User: Which surface of this ThiS family protein from Pseudomonadota does the 92-residue minibinder cover?

Target: MIKVVLQGSLKAAAGGRSEFALEATNIRQLLDRLGEADPALLPVLERGVAVSIDGQLYRDAWYQAIPPDSEVFLFGKMAGG

Starting binder: HLTPEERKIEAKFAAVAILSYAAKHGKLDVEELTYEKLKKAMRERAKEEIEKGMPDQLYYVLRILSVLDQEEIGKELLEEIKEALREFLAEN

Co-folded model of the target and the binder:
Amino acid sequence: MIKVVLQGSLKAAAGGRSEFALEATNIRQLLDRLGEADPALLPVLERGVAVSIDGQLYRDAWYQAIPPDSEVFLFGKMAGG
Amino acid sequence: HLTPEERKIEAKFAAVAILSYAAKHGKLDVEELTYEKLKKAMRERAKEEIEKGMPDQLYYVLRILSVLDQEEIGKELLEEIKEALREFLAEN
């Protein structure tokens, strides 16, 4: 079980909900479970997100493992990219 | 093409994402962050990323540096980053 905290545009897309508890062992699973938990996030997730795992920022690292005690933050991109 | 404003916005998000963990854990004092300190930190991070076999953050770091190299816009970016980090800390 991984606690994920949404920031910025992702939090807004989730209607102000910032915290999710998800069953995931890597970034791909994390994003899949998040979209299942709140389908309104899917368009924003598809445009791209930055994933911070214990202070390391990942882009397009879908299979990066998420240790069970990790602090995970998600940041959405702004317009243009 | 990204406009200059879009580049600044992307750079802000990237910097906040990179620095938020350090700020939350007391490893970065947001109020002591200066433009020169930010440039130095991002240049050092870029060197670290280049030396890695998997430079996961290099794209973001280079985007931040491209904005910081323009002094007036870079100083505006710094202030926006500090405001965003204060908001992050207030919620986390």

Advisor: It covers a face of strands and adjoining loops, where the target's hydrophobic Leu57, Phe73, Phe75 and Met78 lie among polar residues such as Gln7, Arg59 and Glu71. Nothing here is measured; every structure and effect is predicted. Each step mutates the template, meaning the best design so far.

User: What is the net effect of K24R on binding?

Advisor: A predicted net loss. Lys24 in binder helix 1 forms a salt bridge with target Glu71. Arginine keeps the charge, but the variant has no reliable pose to explain the loss.

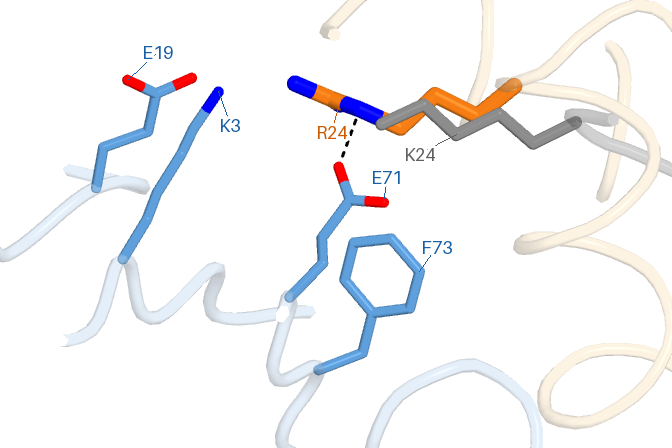
K24R, with the old side chain gray, the new one orange, and target Lys3, Glu19, Glu71 and Phe73 blue. Throughout, dashed lines are the polar contacts of just the one model drawn; some don't hold up in repeat predictions, and the text doesn't count them.

User: Does N92I tighten or loosen binding?

Advisor: It loosens it, by the look of the prediction. The binder's terminal Asn92 hydrogen-bonds to target Gln7. An isoleucine side chain cannot, which may matter, though its placement is uncertain.

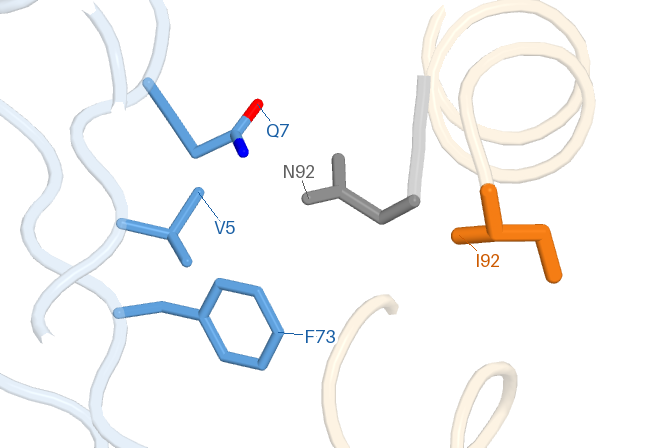
N92I laid onto the earlier pose, near target Gln7 and Phe73.

User: Sort Y60F: stronger, weaker or no change?

Advisor: No predicted change, so the template stays. In binder helix 3, either ring rests against target Leu57 and Arg59, suggesting the hydroxyl adds little.

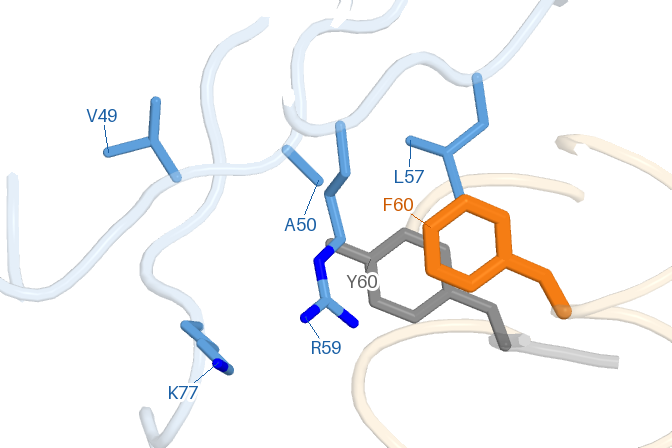
Y60F beside target Leu57 and Arg59.

User: Does Y60Q improve the fit?

Advisor: No, modelled binding is unchanged. Glutamine still touches target Leu57 and Arg59 and hydrogen-bonds to the latter. The binder shifts, and new salt bridges from its Glu10 to target Arg59 and Lys77 may offset packing lost elsewhere.

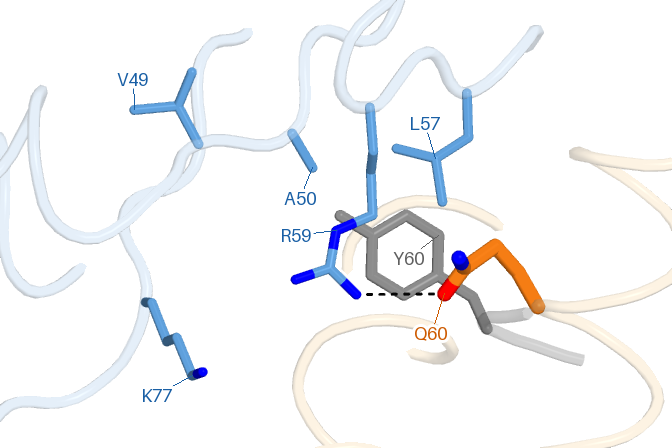
Y60Q beside target Leu57, Arg59 and Lys77.

User: Does binding go down after F88Y?

Advisor: No, it is predicted to rise, and this becomes the template. In binder helix 4, Phe88 touches target Gln7 and Phe73. Tyrosine keeps the Phe73 contact and hydrogen-bonds to target Glu71, plausibly anchoring the ring. Other contacts rearrange too: binder Leu2 and Glu10 reach target Met78, while binder His25 loses its bond to Glu71.

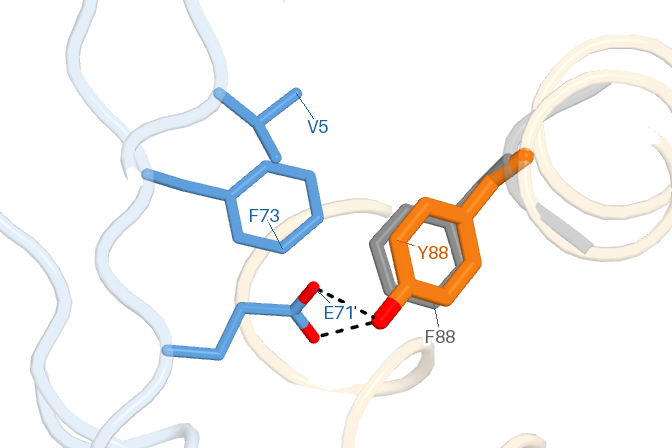
F88Y, with the old binder laid onto the new pose, near target Glu71 and Phe73.

User: Summarise the consequence of Y59V.

Advisor: Greatly reduced predicted binding. Tyr59 in binder helix 3 lies against target Arg59. Valine is probably too short to replace the ring and is less suited to a helix, but no dependable pose confirms this.

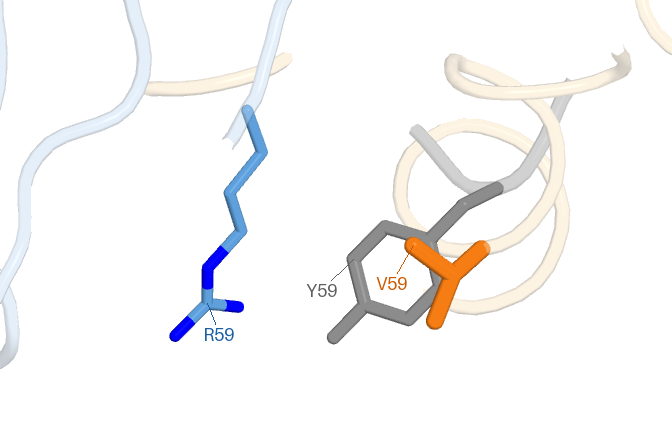
Y59V beside target Arg59.

User: What is the net effect of Y60F on this template?

Advisor: None is predicted. Binder Tyr60 now contacts target Ala50, Leu57, Arg59 and Phe75, and hydrogen-bonds to Arg59. Phenylalanine preserves the packing without that bond, so the bond looks dispensable.

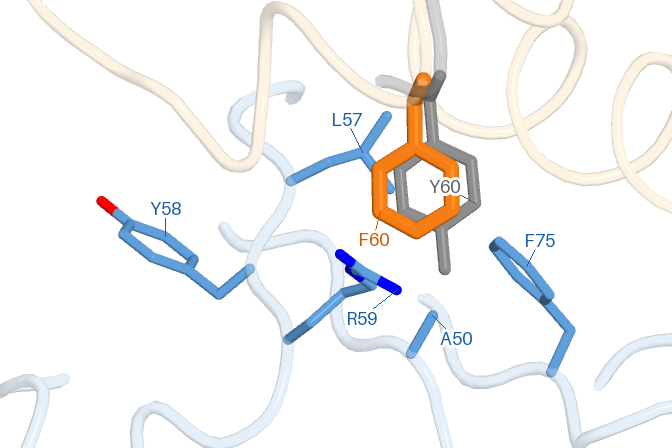
Y60F among target Ala50, Leu57, Arg59 and Phe75.

User: And with Y60Q, is binding tightened or loosened?

Advisor: Greatly loosened in the prediction, with no trustworthy pose. The starting binder tolerates glutamine, but Tyr60 now also covers target Ala50 and Phe75, and this more hydrophobic setting seems to need the ring.

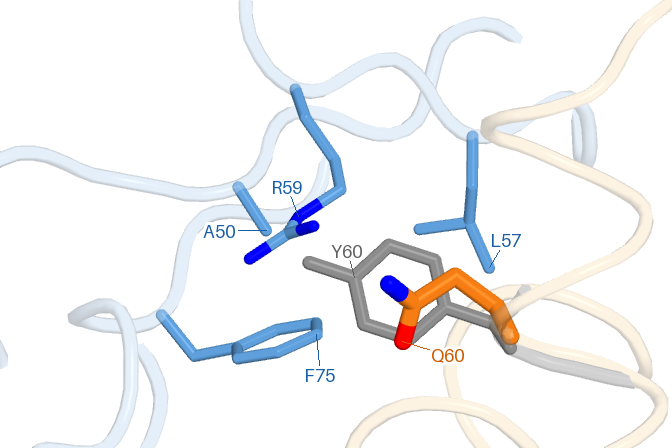
Y60Q laid onto the earlier pose, near target Ala50, Leu57 and Phe75.

User: Is Y60N stronger, weaker or no different?

Advisor: Far weaker, as modelled. The variant cannot be placed reliably; short, polar asparagine presumably fails to cover the target patch under binder Tyr60.

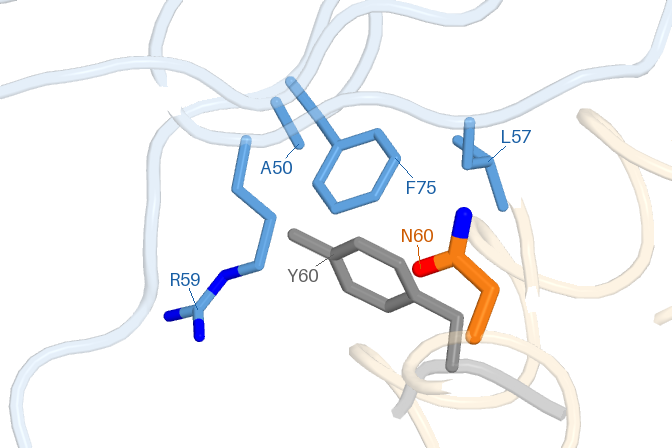
Y60N laid onto the earlier pose, near target Leu57, Arg59 and Phe75.

User: Does A17S improve complementarity?

Advisor: No, predicted binding is unchanged, so Ala17 stays in binder helix 1. Serine keeps its contact with target Phe73 and adds a hydrogen bond to target Gln7, which may only repay the cost of taking a hydroxyl out of water.

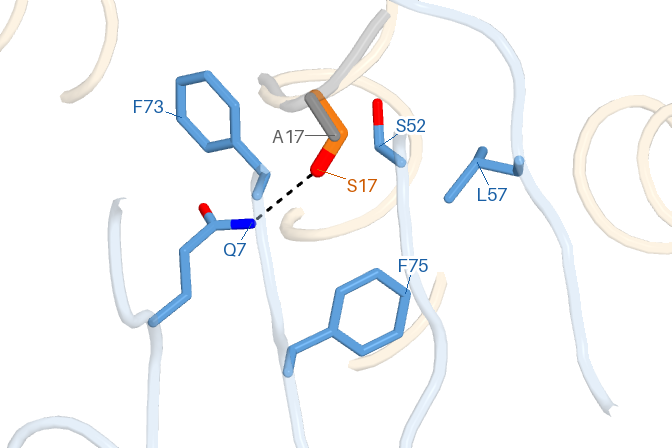
A17S beside target Gln7 and Phe73.

User: Does binding drop with F13K?

Advisor: Yes, it is predicted to drop steeply. Phe13 in binder helix 1 sits against target Gln7, Gly8 and Phe75. Lysine would bring a charge into that packing, a likely penalty, although its pose is unresolved.

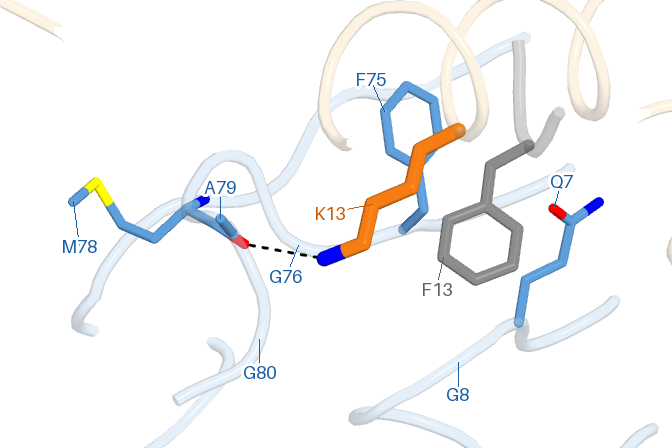
F13K near target Gln7, Gly8 and Phe75.

User: How would you sum up F13L?

Advisor: Unaltered predicted binding. Leucine keeps the same packing partners and the backbone hydrogen bond to target Gln7, so a nonaromatic hydrophobic side chain appears sufficient.

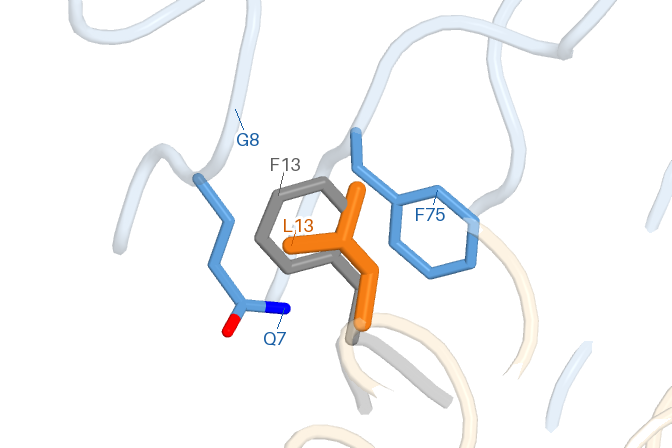
F13L beside target Gln7, Gly8 and Phe75.

User: What does E91R do to binding overall?

Advisor: It brings a predicted net gain and joins the template. Glu91 in binder helix 4 lies close to target Glu19, another negative charge. Arginine forms a salt bridge there, apparently turning repulsion into attraction.

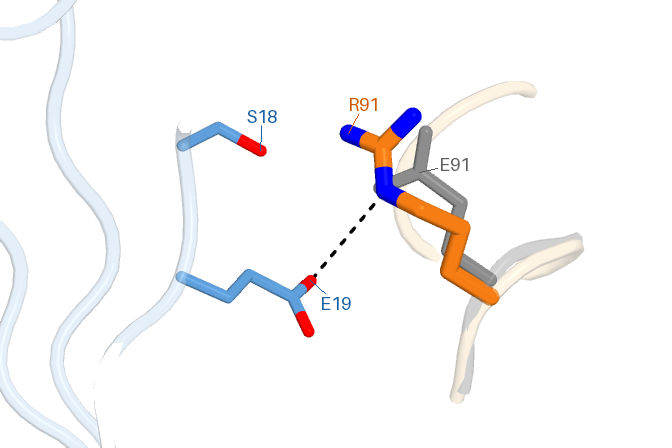
E91R beside target Ser18 and Glu19.

User: Is binding tighter or looser with Q57G?

Advisor: Much tighter, by the prediction, and the mutation is carried forward. Gln57 in binder helix 3 touches target Gln56 and hydrogen-bonds to the backbone of target Gly55 and Leu57. Glycine instead makes a backbone-to-backbone hydrogen bond with Leu57, while binder Glu49 gains a bond to Gln56. Removing the side chain may let the helix settle closer to the strand, outweighing glycine's usual cost in a helix.

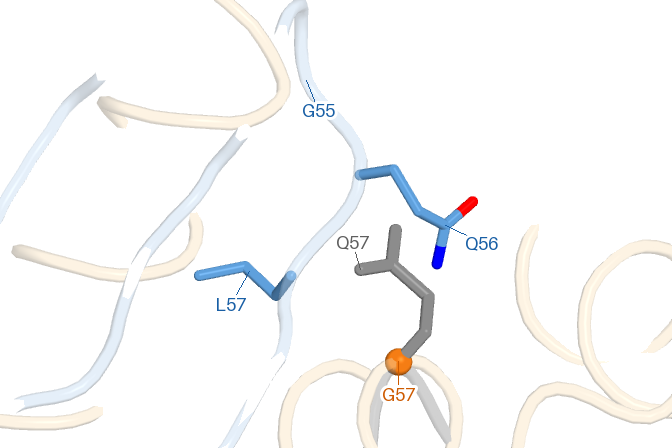
Q57G beside target Gly55, Gln56 and Leu57.

User: Where does Y60V belong: stronger, weaker or unchanged?

Advisor: Much weaker, as computed. Valine touches target Leu57, Arg59 and Met78, but gives up Ala50, Phe75 and the hydrogen bond to Arg59. Binder Leu2 and Ile9 also leave Met78, and binder Lys24 loses its salt bridge. A small branched side chain seems unable to fill the ring's place.

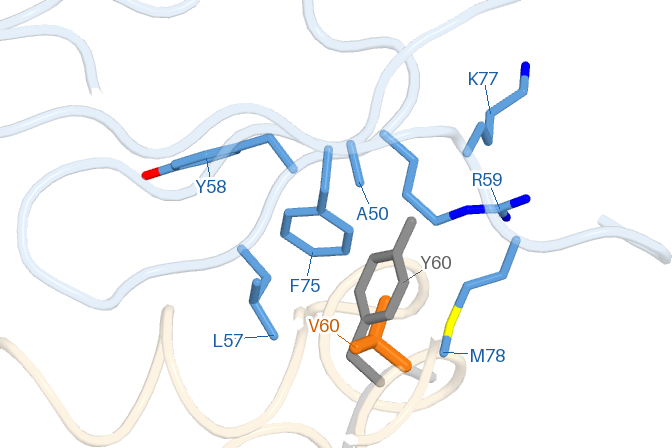
Y60V among target Ala50, Leu57, Arg59, Phe75 and Met78.

User: Does Y21R make a better interface?

Advisor: No, expected binding is about the same. Tyr21 in binder helix 1 rests on target Asp54 and Gly55. Arginine trades the Gly55 contact for a salt bridge with Asp54, seemingly an even exchange.

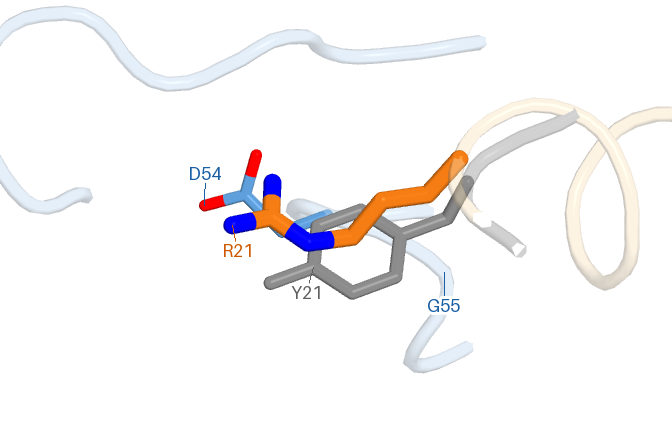
Y21R beside target Asp54 and Gly55.

User: Does F13L lower binding on this template?

Advisor: No, it stays level in the prediction. Binder Phe13 now also reaches target Met78. Leucine loses that contact but holds target Gln7, Gly8 and Phe75, which appears to be enough.

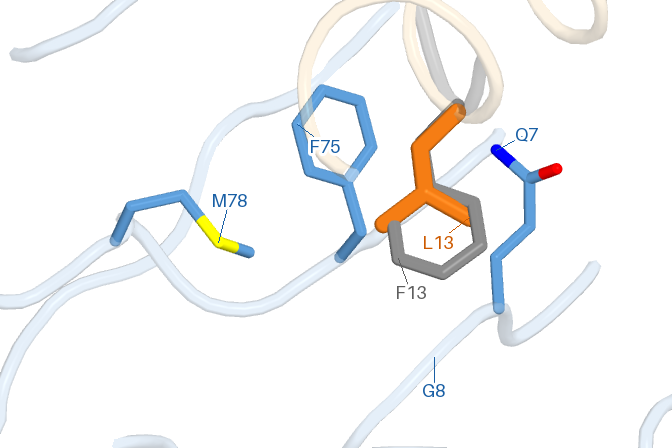
F13L near target Gln7, Gly8, Phe75 and Met78.

User: Summarise K24R on this template.

Advisor: Unaltered modelled binding. Either side chain forms the salt bridge with target Glu71. The same mutation harms the starting binder's prediction, so its effect seems to depend on the surrounding interface.

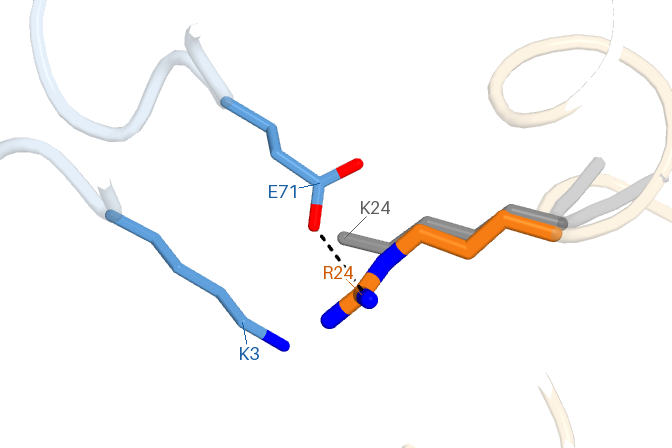
K24R beside target Lys3 and Glu71.

User: What is the net effect of F13Y?

Advisor: No net effect is predicted, and the template stays. Tyrosine keeps the backbone bond to target Gln7 and the packing against Gln7, Gly8 and Phe75. It loses target Met78, and its hydroxyl finds no partner on the target.

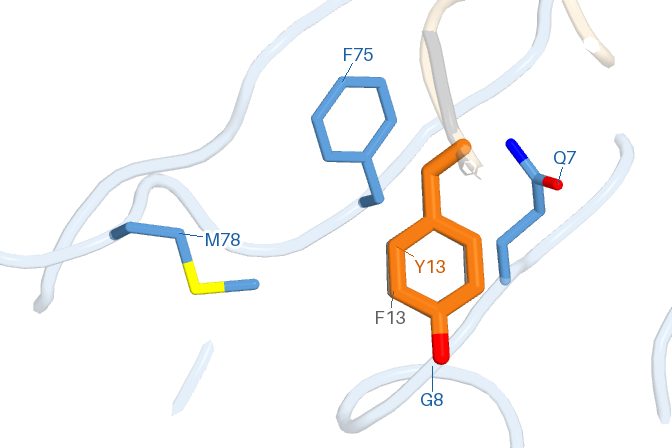
F13Y near target Gln7, Gly8, Phe75 and Met78.

User: Which design is best overall?

Advisor: The one carrying F88Y, E91R and Q57G. It is predicted to bind far better than the start, with a confidently modelled interface.

Final binder: HLTPEERKIEAKFAAVAILSYAAKHGKLDVEELTYEKLKKAMRERAKEEIEKGMPDGLYYVLRILSVLDQEEIGKELLEEIKEALREYLARN

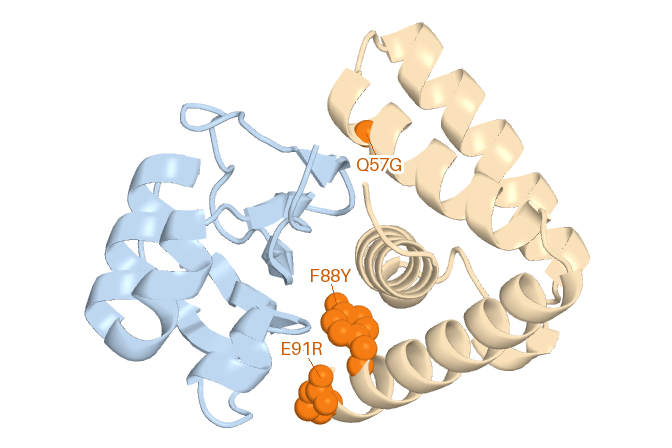
The final complex, with the target pale blue, the binder pale orange and the mutated positions as orange spheres.

User: What does this target want from a binder?

Advisor: The predictions favor hydrophobic cover over its strands. That means an aromatic ring at binder position 60, against target Ala50, Leu57, Arg59 and Phe75, and a bulky uncharged residue at 13, where phenylalanine, leucine and tyrosine all serve. They also favor keeping binder Tyr59 against target Arg59.

Around that core, they favor glycine at binder position 57 for a backbone bond to target Leu57, tyrosine at 88 to engage target Glu71 and Phe73, and arginine at 91 opposite target Glu19. In the best design, position 24 accepts lysine or arginine, and 21 tyrosine or arginine.

They argue against lysine at binder position 13, valine at 59, isoleucine at 92, a negative charge at 91, and small or polar replacements at 60 once its ring covers target Phe75. An extra hydrogen bond or salt bridge does not by itself ensure better predicted binding.